# Minibinder interface with a bacterial VOC domain-containing protein

Target, a bacterial VOC domain-containing protein: MLASEAASDLAILNGTLHHIGVATPNALLDSKEWQLTFGLTAVSDIIYDPIPKVRVLFLSDGRKNGTLIELVEPASEDSPAGAFLNTKNRFYHVCYEVDDLERALRHVRAQGTLVLEQPMTAVAYAGRRIAWCCTRAGNFVELLERGVPHRASADPGPLVP

Starting binder: SSSSSSDAKRFREAIEDVASEIRERGEDSDADSDDELRHMLNLVAQWLRGRLRSGGEDSVEAVIAKFRRVLVESGYLPPD

Here is the predicted structure of the unmutated complex.
Amino acid sequence: MLASEAASDLAILNGTLHHIGVATPNALLDSKEWQLTFGLTAVSDIIYDPIPKVRVLFLSDGRKNGTLIELVEPASEDSPAGAFLNTKNRFYHVCYEVDDLERALRHVRAQGTLVLEQPMTAVAYAGRRIAWCCTRAGNFVELLERGVPHRASADPGPLVP
Amino acid sequence: SSSSSSDAKRFREAIEDVASEIRERGEDSDADSDDELRHMLNLVAQWLRGRLRSGGEDSVEAVIAKFRRVLVESGYLPPD
């Protein structure tokens, strides 16, 4: 059964859902709509990441350790997020925190998920490493290394770009 | 180097080549499944292009090479 196999895959990843990424042409304006419509609150300032060239903003429903909404505004035409502004589905990725990023990547690759890049540090997560994947069905998944920032950063990343 | 129209053509050709190679390796699927494969491949190629260009690499050849390497490493294409 698909549900049983999906639950098994999650158990192997030991993943917890960190956020759902939503592409937007304007993160500040869209944030206000989410707040007024669904009662979410902004729990970050705008964060600029110069590597994917995006501005991001996180929204919370107030639950401790709850899944966040990440609004992702492309800051240039070259940004990967820009491709999703004109698609049917602006909910363009989910992010899972995992205990062992390299092990998770070996597992998802064995399941036919494309591993798009090797682990690298990310500004939005205080230097924790991430890796991007795309499932066979075309769903983008960000894997985020759980725990304390490692070799990539001894201090937190930028609070606001 | 070349114009963006030439780049777009080269990307489309690379996606079509890969899709054909994947179909030849597997049992043929219906048209909906083929459309879904092309859609996924296009999304991945666009994602990789943006990531490489945002990191300072904007050669179409580099993007196509990375695109194919991802597919080889994930088992969709045979190694060379």

All structures and effects on binding described here were computed, and none was measured.

## Helix 2 and helix 3 contacts

Step 1 made R53→E in binder helix 2, where the arginine formed a salt bridge with target D78. The substitution was expected to reduce affinity. The glutamate still lay against D78, so repulsion between like charges was the likely cause.

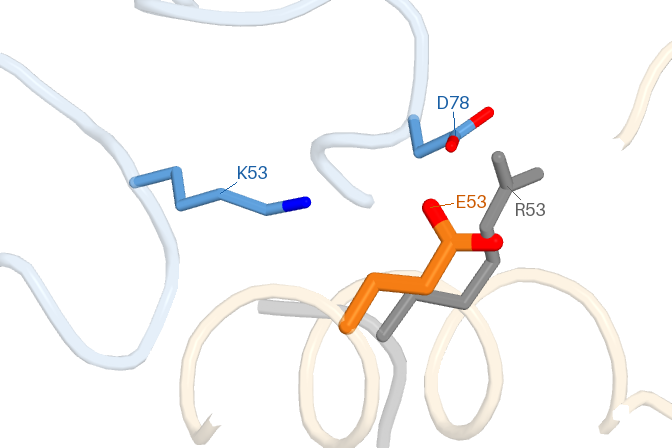
R53→E with target K53 and D78, showing the old side chain in gray, the new one in orange and target residues in blue. Throughout, dashed lines are the polar contacts of just the one model drawn; some don't hold up in repeat predictions, and the text doesn't count them.

Step 2, V44→I, enlarged a helix 2 residue that rested on target L114 and C134. Predicted affinity fell sharply. The isoleucine kept only C134 and binder M40 lost target L114, although binder S54 gained packing against target I51. The extra carbon may have crowded a tight site.

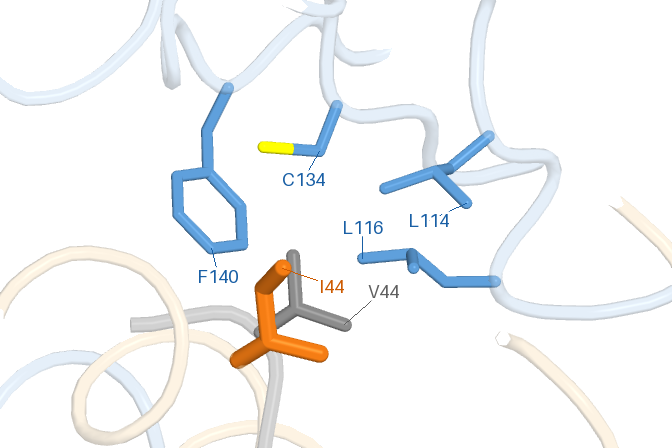
V44→I with target L114, L116, C134 and F140.

In helix 3, binder S74 touched target L114, and step 3 tried S74→L. A large loss of affinity was expected. No reliable binding arrangement emerged, perhaps because leucine was too bulky there.

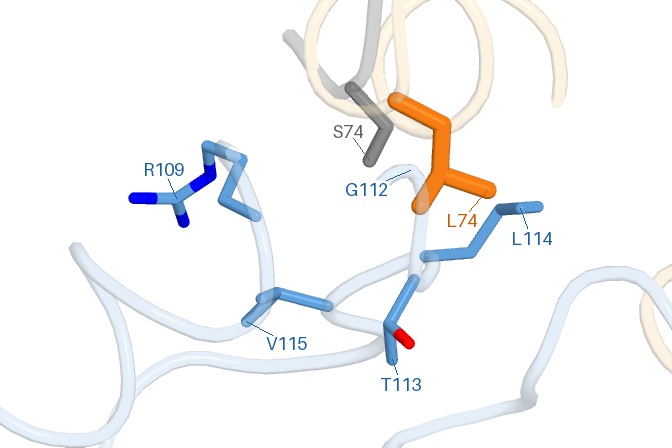
S74→L, overlaid on the template's pose, with target R109, G112, T113, L114 and V115.

Step 4 combined V44→Y, R53→K and K66→R. In the template (the best design so far), V44 met target L114 and C134, R53 paired with target D78, and K66 grazed target L116. The set was expected to reduce affinity greatly. The binder could not be placed with confidence; tyrosine was a plausible culprit given step 2, but was not tested alone.

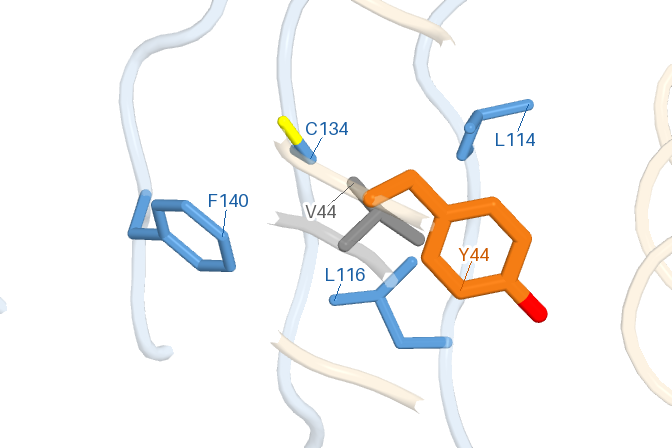
V44→Y with target L114, L116, C134 and F140.

Step 5, L43→V, shortened a helix 2 side chain lying against target F84 and F140. Expected affinity was about unchanged. Valine met target G138 and F140, binder M40 gained target R136, and binder R53 lost its salt bridge. A smaller hydrophobic residue apparently sufficed, but the template kept leucine.

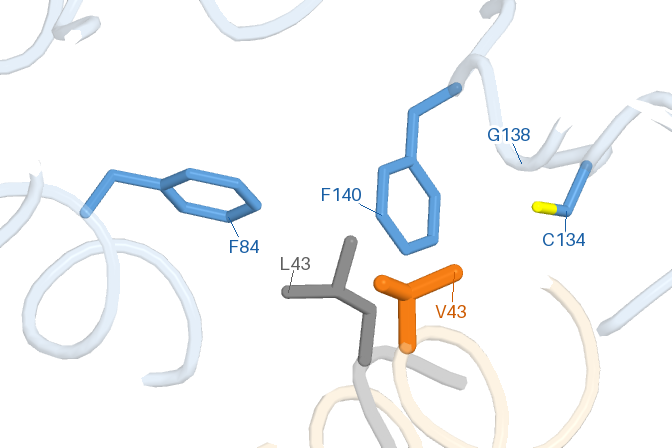
L43→V with target F84, C134, G138 and F140.

## Positions 48 to 54 of helix 2

Binder S54 hydrogen-bonded to the backbone of target I51 and touched target K53. Step 6 made S54→L, which was expected to enhance affinity and became the template. Leucine gave up the hydrogen bond but nestled against target P52, K53, D78 and S79. Covering more of these loops probably outweighed the lost polar contact.

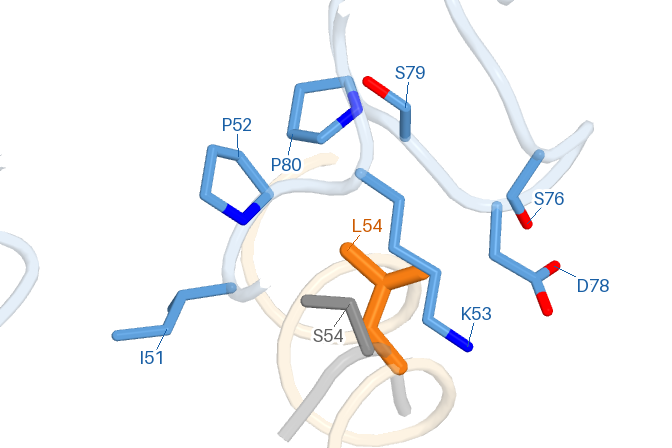
S54→L with target I51, P52, K53, S76, D78, S79 and P80.

Step 7 tried L48→M, where the binder's leucine leaned on target L116. Much weaker binding was predicted. Methionine touched the same residue, so the contacts did not explain the loss.

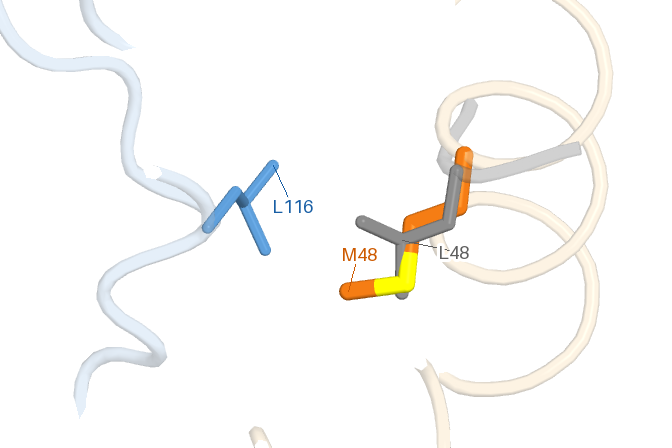
L48→M with target L116.

Step 8 replaced that same partner of target L116 with an acid, L48→D. This was expected to reduce affinity severely. No dependable complex was obtained. A charge probably suited the nonpolar spot poorly, though the methionine result suggested that shape mattered too.

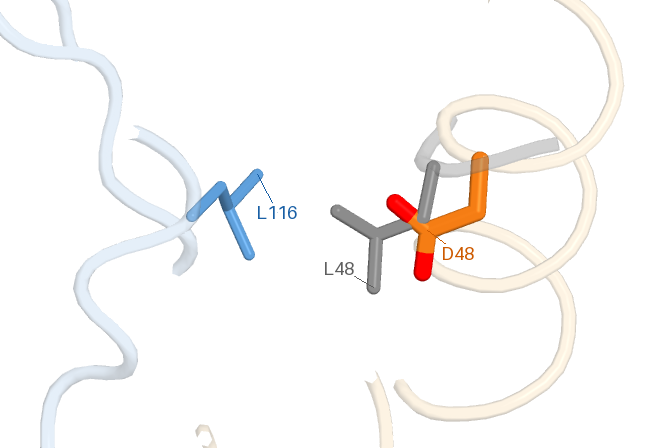
L48→D with target L116.

Binder R51 lay against target P80 and formed a salt bridge with target E117; step 9 made R51→H. The expected drop in affinity was large. Histidine hydrogen-bonded to E117 but lost the salt bridge and P80, probably because it was shorter and largely uncharged.

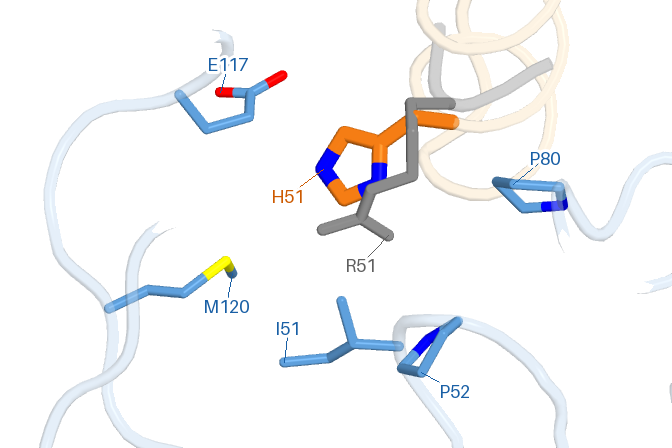
R51→H with target I51, P52, P80, E117 and M120.

Step 10 applied R53→K alone to the binder's salt-bridge partner for target D78. No appreciable change in affinity was expected, and the template kept arginine. Lysine touched D78 without bridging to it. Together with step 1, this suggested that avoiding repulsion mattered more than the bridge itself.

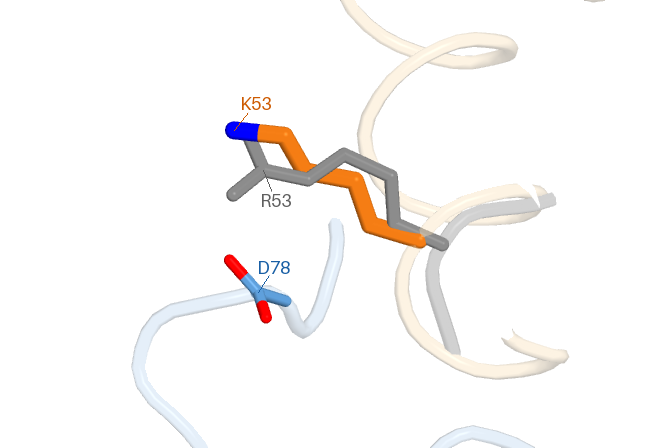
R53→K with target D78.

## Sites across both helices and the following loop

Step 11 introduced L43→E, L54→Q and V70→N. Binder L43 had touched target G138 and F140; L54, target P52, K53, D78 and S79; and V70, target L114 and L116. Together they were expected to reduce affinity greatly.

Binder E43 kept only target F140. Binder Q54 and N70 hydrogen-bonded to the backbones of target I51 and L116, respectively, and binder E73 gained a salt bridge with target R109. However, binder M40 lost target L114, and binder W47 and R51 lost target P80. The new polar bonds apparently could not offset the lost nonpolar packing, though no single substitution could be blamed.

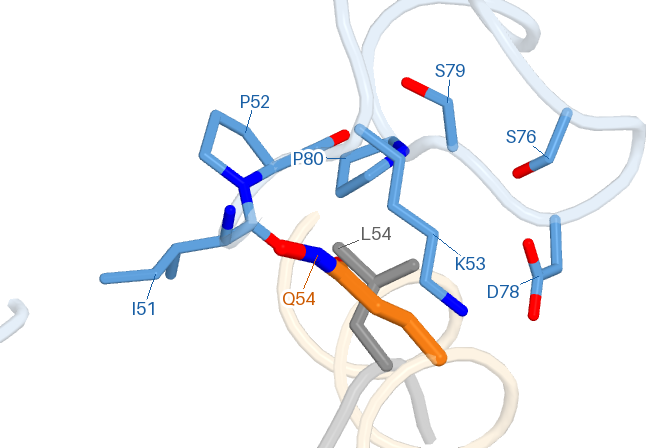
L54→Q with target I51, P52, K53, S76, D78, S79 and P80.

In step 12, L48→V, R53→Q and L54→F altered the binder's contacts with target L116, D78 and the loops around P52 and S79, respectively. Predicted affinity dropped steeply. The binder's placement was uncertain, and the effects could not be separated, although position 48 had already proved sensitive.

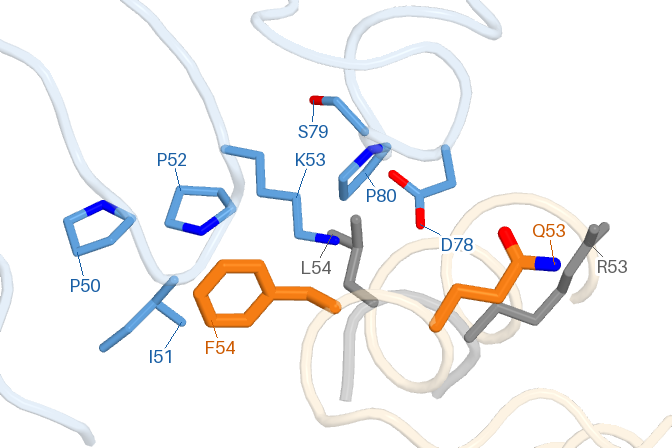
L54→F and R53→Q with target P50, I51, P52, K53, D78, S79 and P80.

Step 13 made A31→Q, R51→V and Y76→Q. Binder A31 had no lasting target contact, while R51 met target P80 and E117. Binder Y76, in the loop after helix 3, hydrogen-bonded to the backbone of target G112 and touched target L114 and R136. The trio was expected to reduce affinity substantially. No trustworthy pose was found; removing arginine's charge, tyrosine's ring or both may have been responsible.

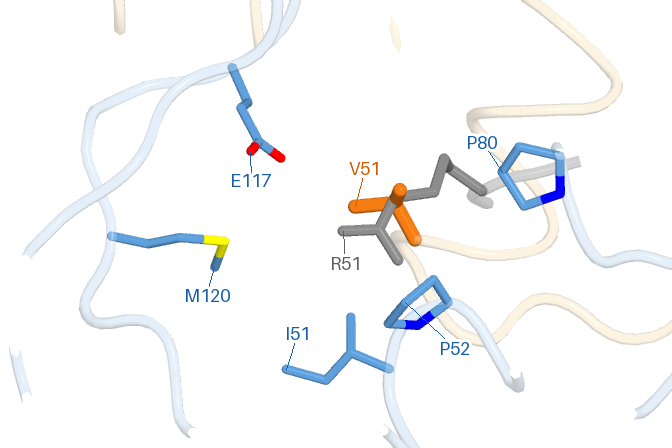
R51→V with target I51, P52, P80, E117 and M120.

Step 14, V70→A, trimmed the helix 3 residue resting on target L114 and L116. A major loss of affinity was expected. The complex could not be modelled reliably, possibly because alanine was too short to cover the two leucines.

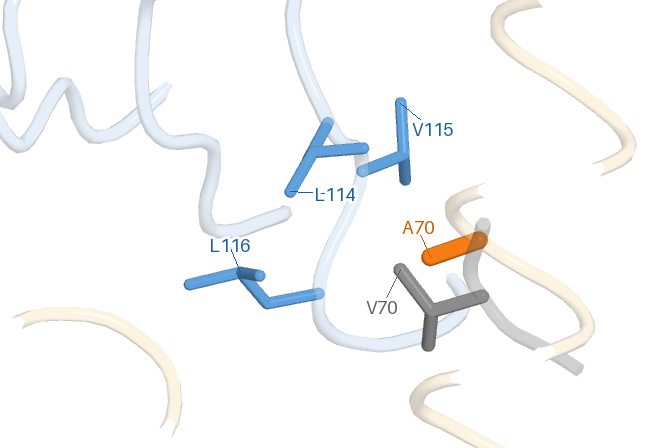
V70→A with target L114, V115 and L116.

Step 15 combined Q46→R, G55→A and S74→A. Binder Q46 and G55 had no persistent target contacts; S74 touched target L114 and by now also hydrogen-bonded to the backbone of target V115. The combination was expected to enhance affinity, and all three entered the template.

Binder R46 just brushed target A83, A55 still made no regular contact, and A74 kept target L114 without the hydrogen bond. Binder E73 gained a salt bridge with target R109. Alanine favors helices more than glycine or serine does, which may have helped, but no substitution could be credited individually.

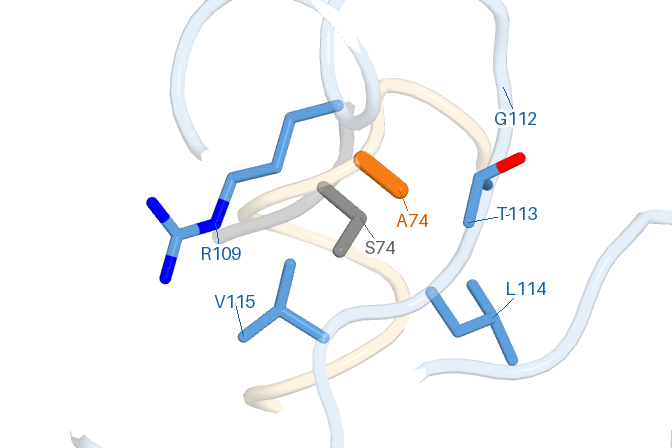
S74→A with target R109, G112, T113, L114 and V115.

## Around target L114

Step 16 tried M40→N, R51→K and A74→M. Binder M40 had lain against target L114, R136 and G138; R51 against target P80 and E117; and A74 against target L114. Far lower affinity was predicted. With no credible bound structure, the cause stayed open: lost packing at 40, shorter reach at 51 and crowding at 74 were all possible.

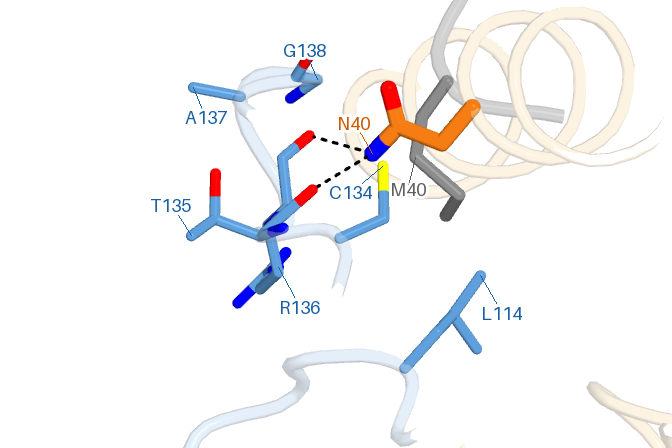
M40→N with target L114, C134, T135, R136, A137 and G138.

Step 17, V70→I, lengthened the binder side chain covering target L114 and L116. Affinity was expected to stay about level, and valine was retained. Isoleucine kept both contacts, while binder L48 lost target L116. Either branched hydrophobic residue seemed adequate.

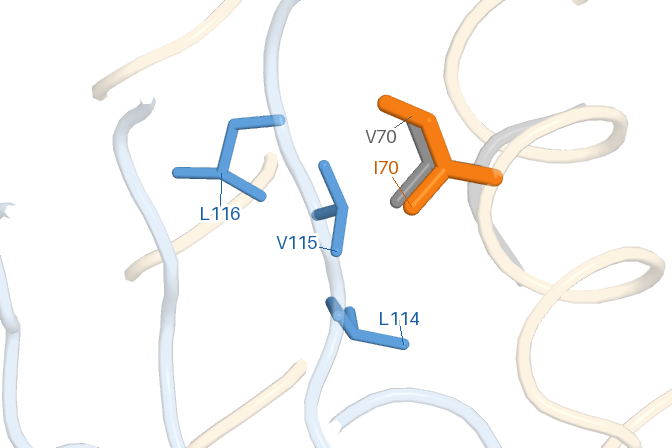
V70→I with target L114, V115 and L116.

Step 18 made V44→A, where the binder's valine now touched target L114, L116 and C134. This was expected to enhance affinity and was carried forward. Alanine only skimmed those three residues, but binder E36 gained target R136, and binder M40 traded target G138 for T135. Less bulk may have let helix 2 seat better, consistent with the losses seen in the isoleucine and tyrosine variants.

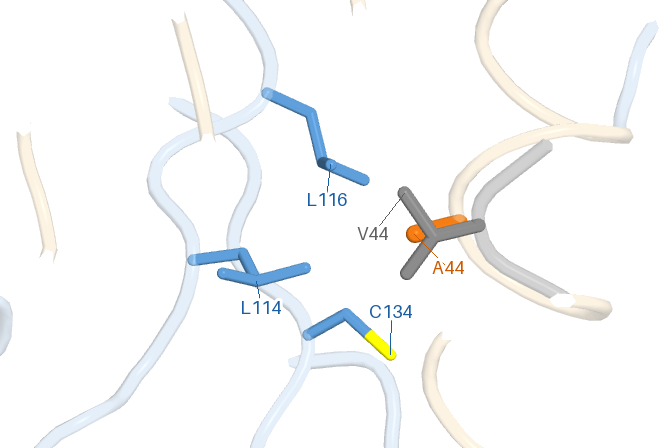
V44→A with target L114, L116 and C134.

## The resulting interface

The best design carried V44→A, Q46→R, S54→L, G55→A and S74→A. It was expected to bind far more strongly than the starting binder, and its interface was modelled with confidence.

Final binder: SSSSSSDAKRFREAIEDVASEIRERGEDSDADSDDELRHMLNLAARWLRGRLRLAGEDSVEAVIAKFRRVLVEAGYLPPD

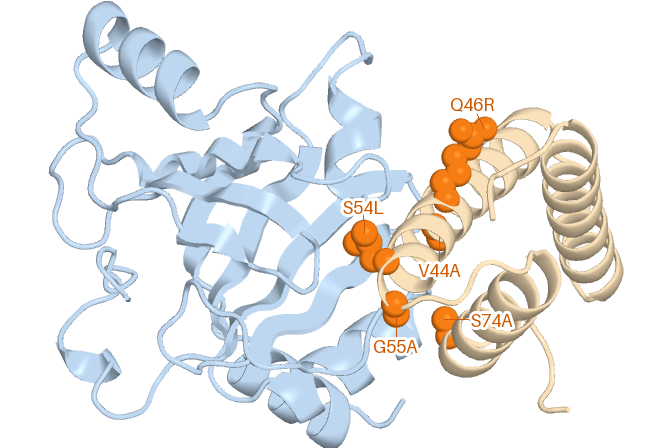
The whole final complex, with the target in pale blue, the binder in pale orange and side chains that differ from the start as orange spheres.

## What the target wants from a binder

The predictions favored nonpolar coverage of target L114, L116 and F140 by binder M40, L43, W47, L48, V70 and L71, although W47 and L71 were never varied. Fit appeared to matter as much as hydrophobicity. Position 48 did best with leucine, 70 accepted valine or isoleucine, and 43 accepted leucine or valine. Small side chains were favored at 44 and 74, and leucine at 54 against the target loops bearing P52 and D78.

Among the polar contacts, the predictions favored arginine at binder 51 for target E117, and arginine or lysine at binder 53 beside target D78. The final model also paired binder S33 and E36 with target R136, binder E73 with target R109, and binder Y76 with the backbone of target G112, though none of these was tested alone.

The predictions argued against added bulk at binder 44 or 74, methionine or aspartate at 48, histidine at 51, an acid at 53, alanine at 70, and exchanging several nonpolar contacts for polar ones.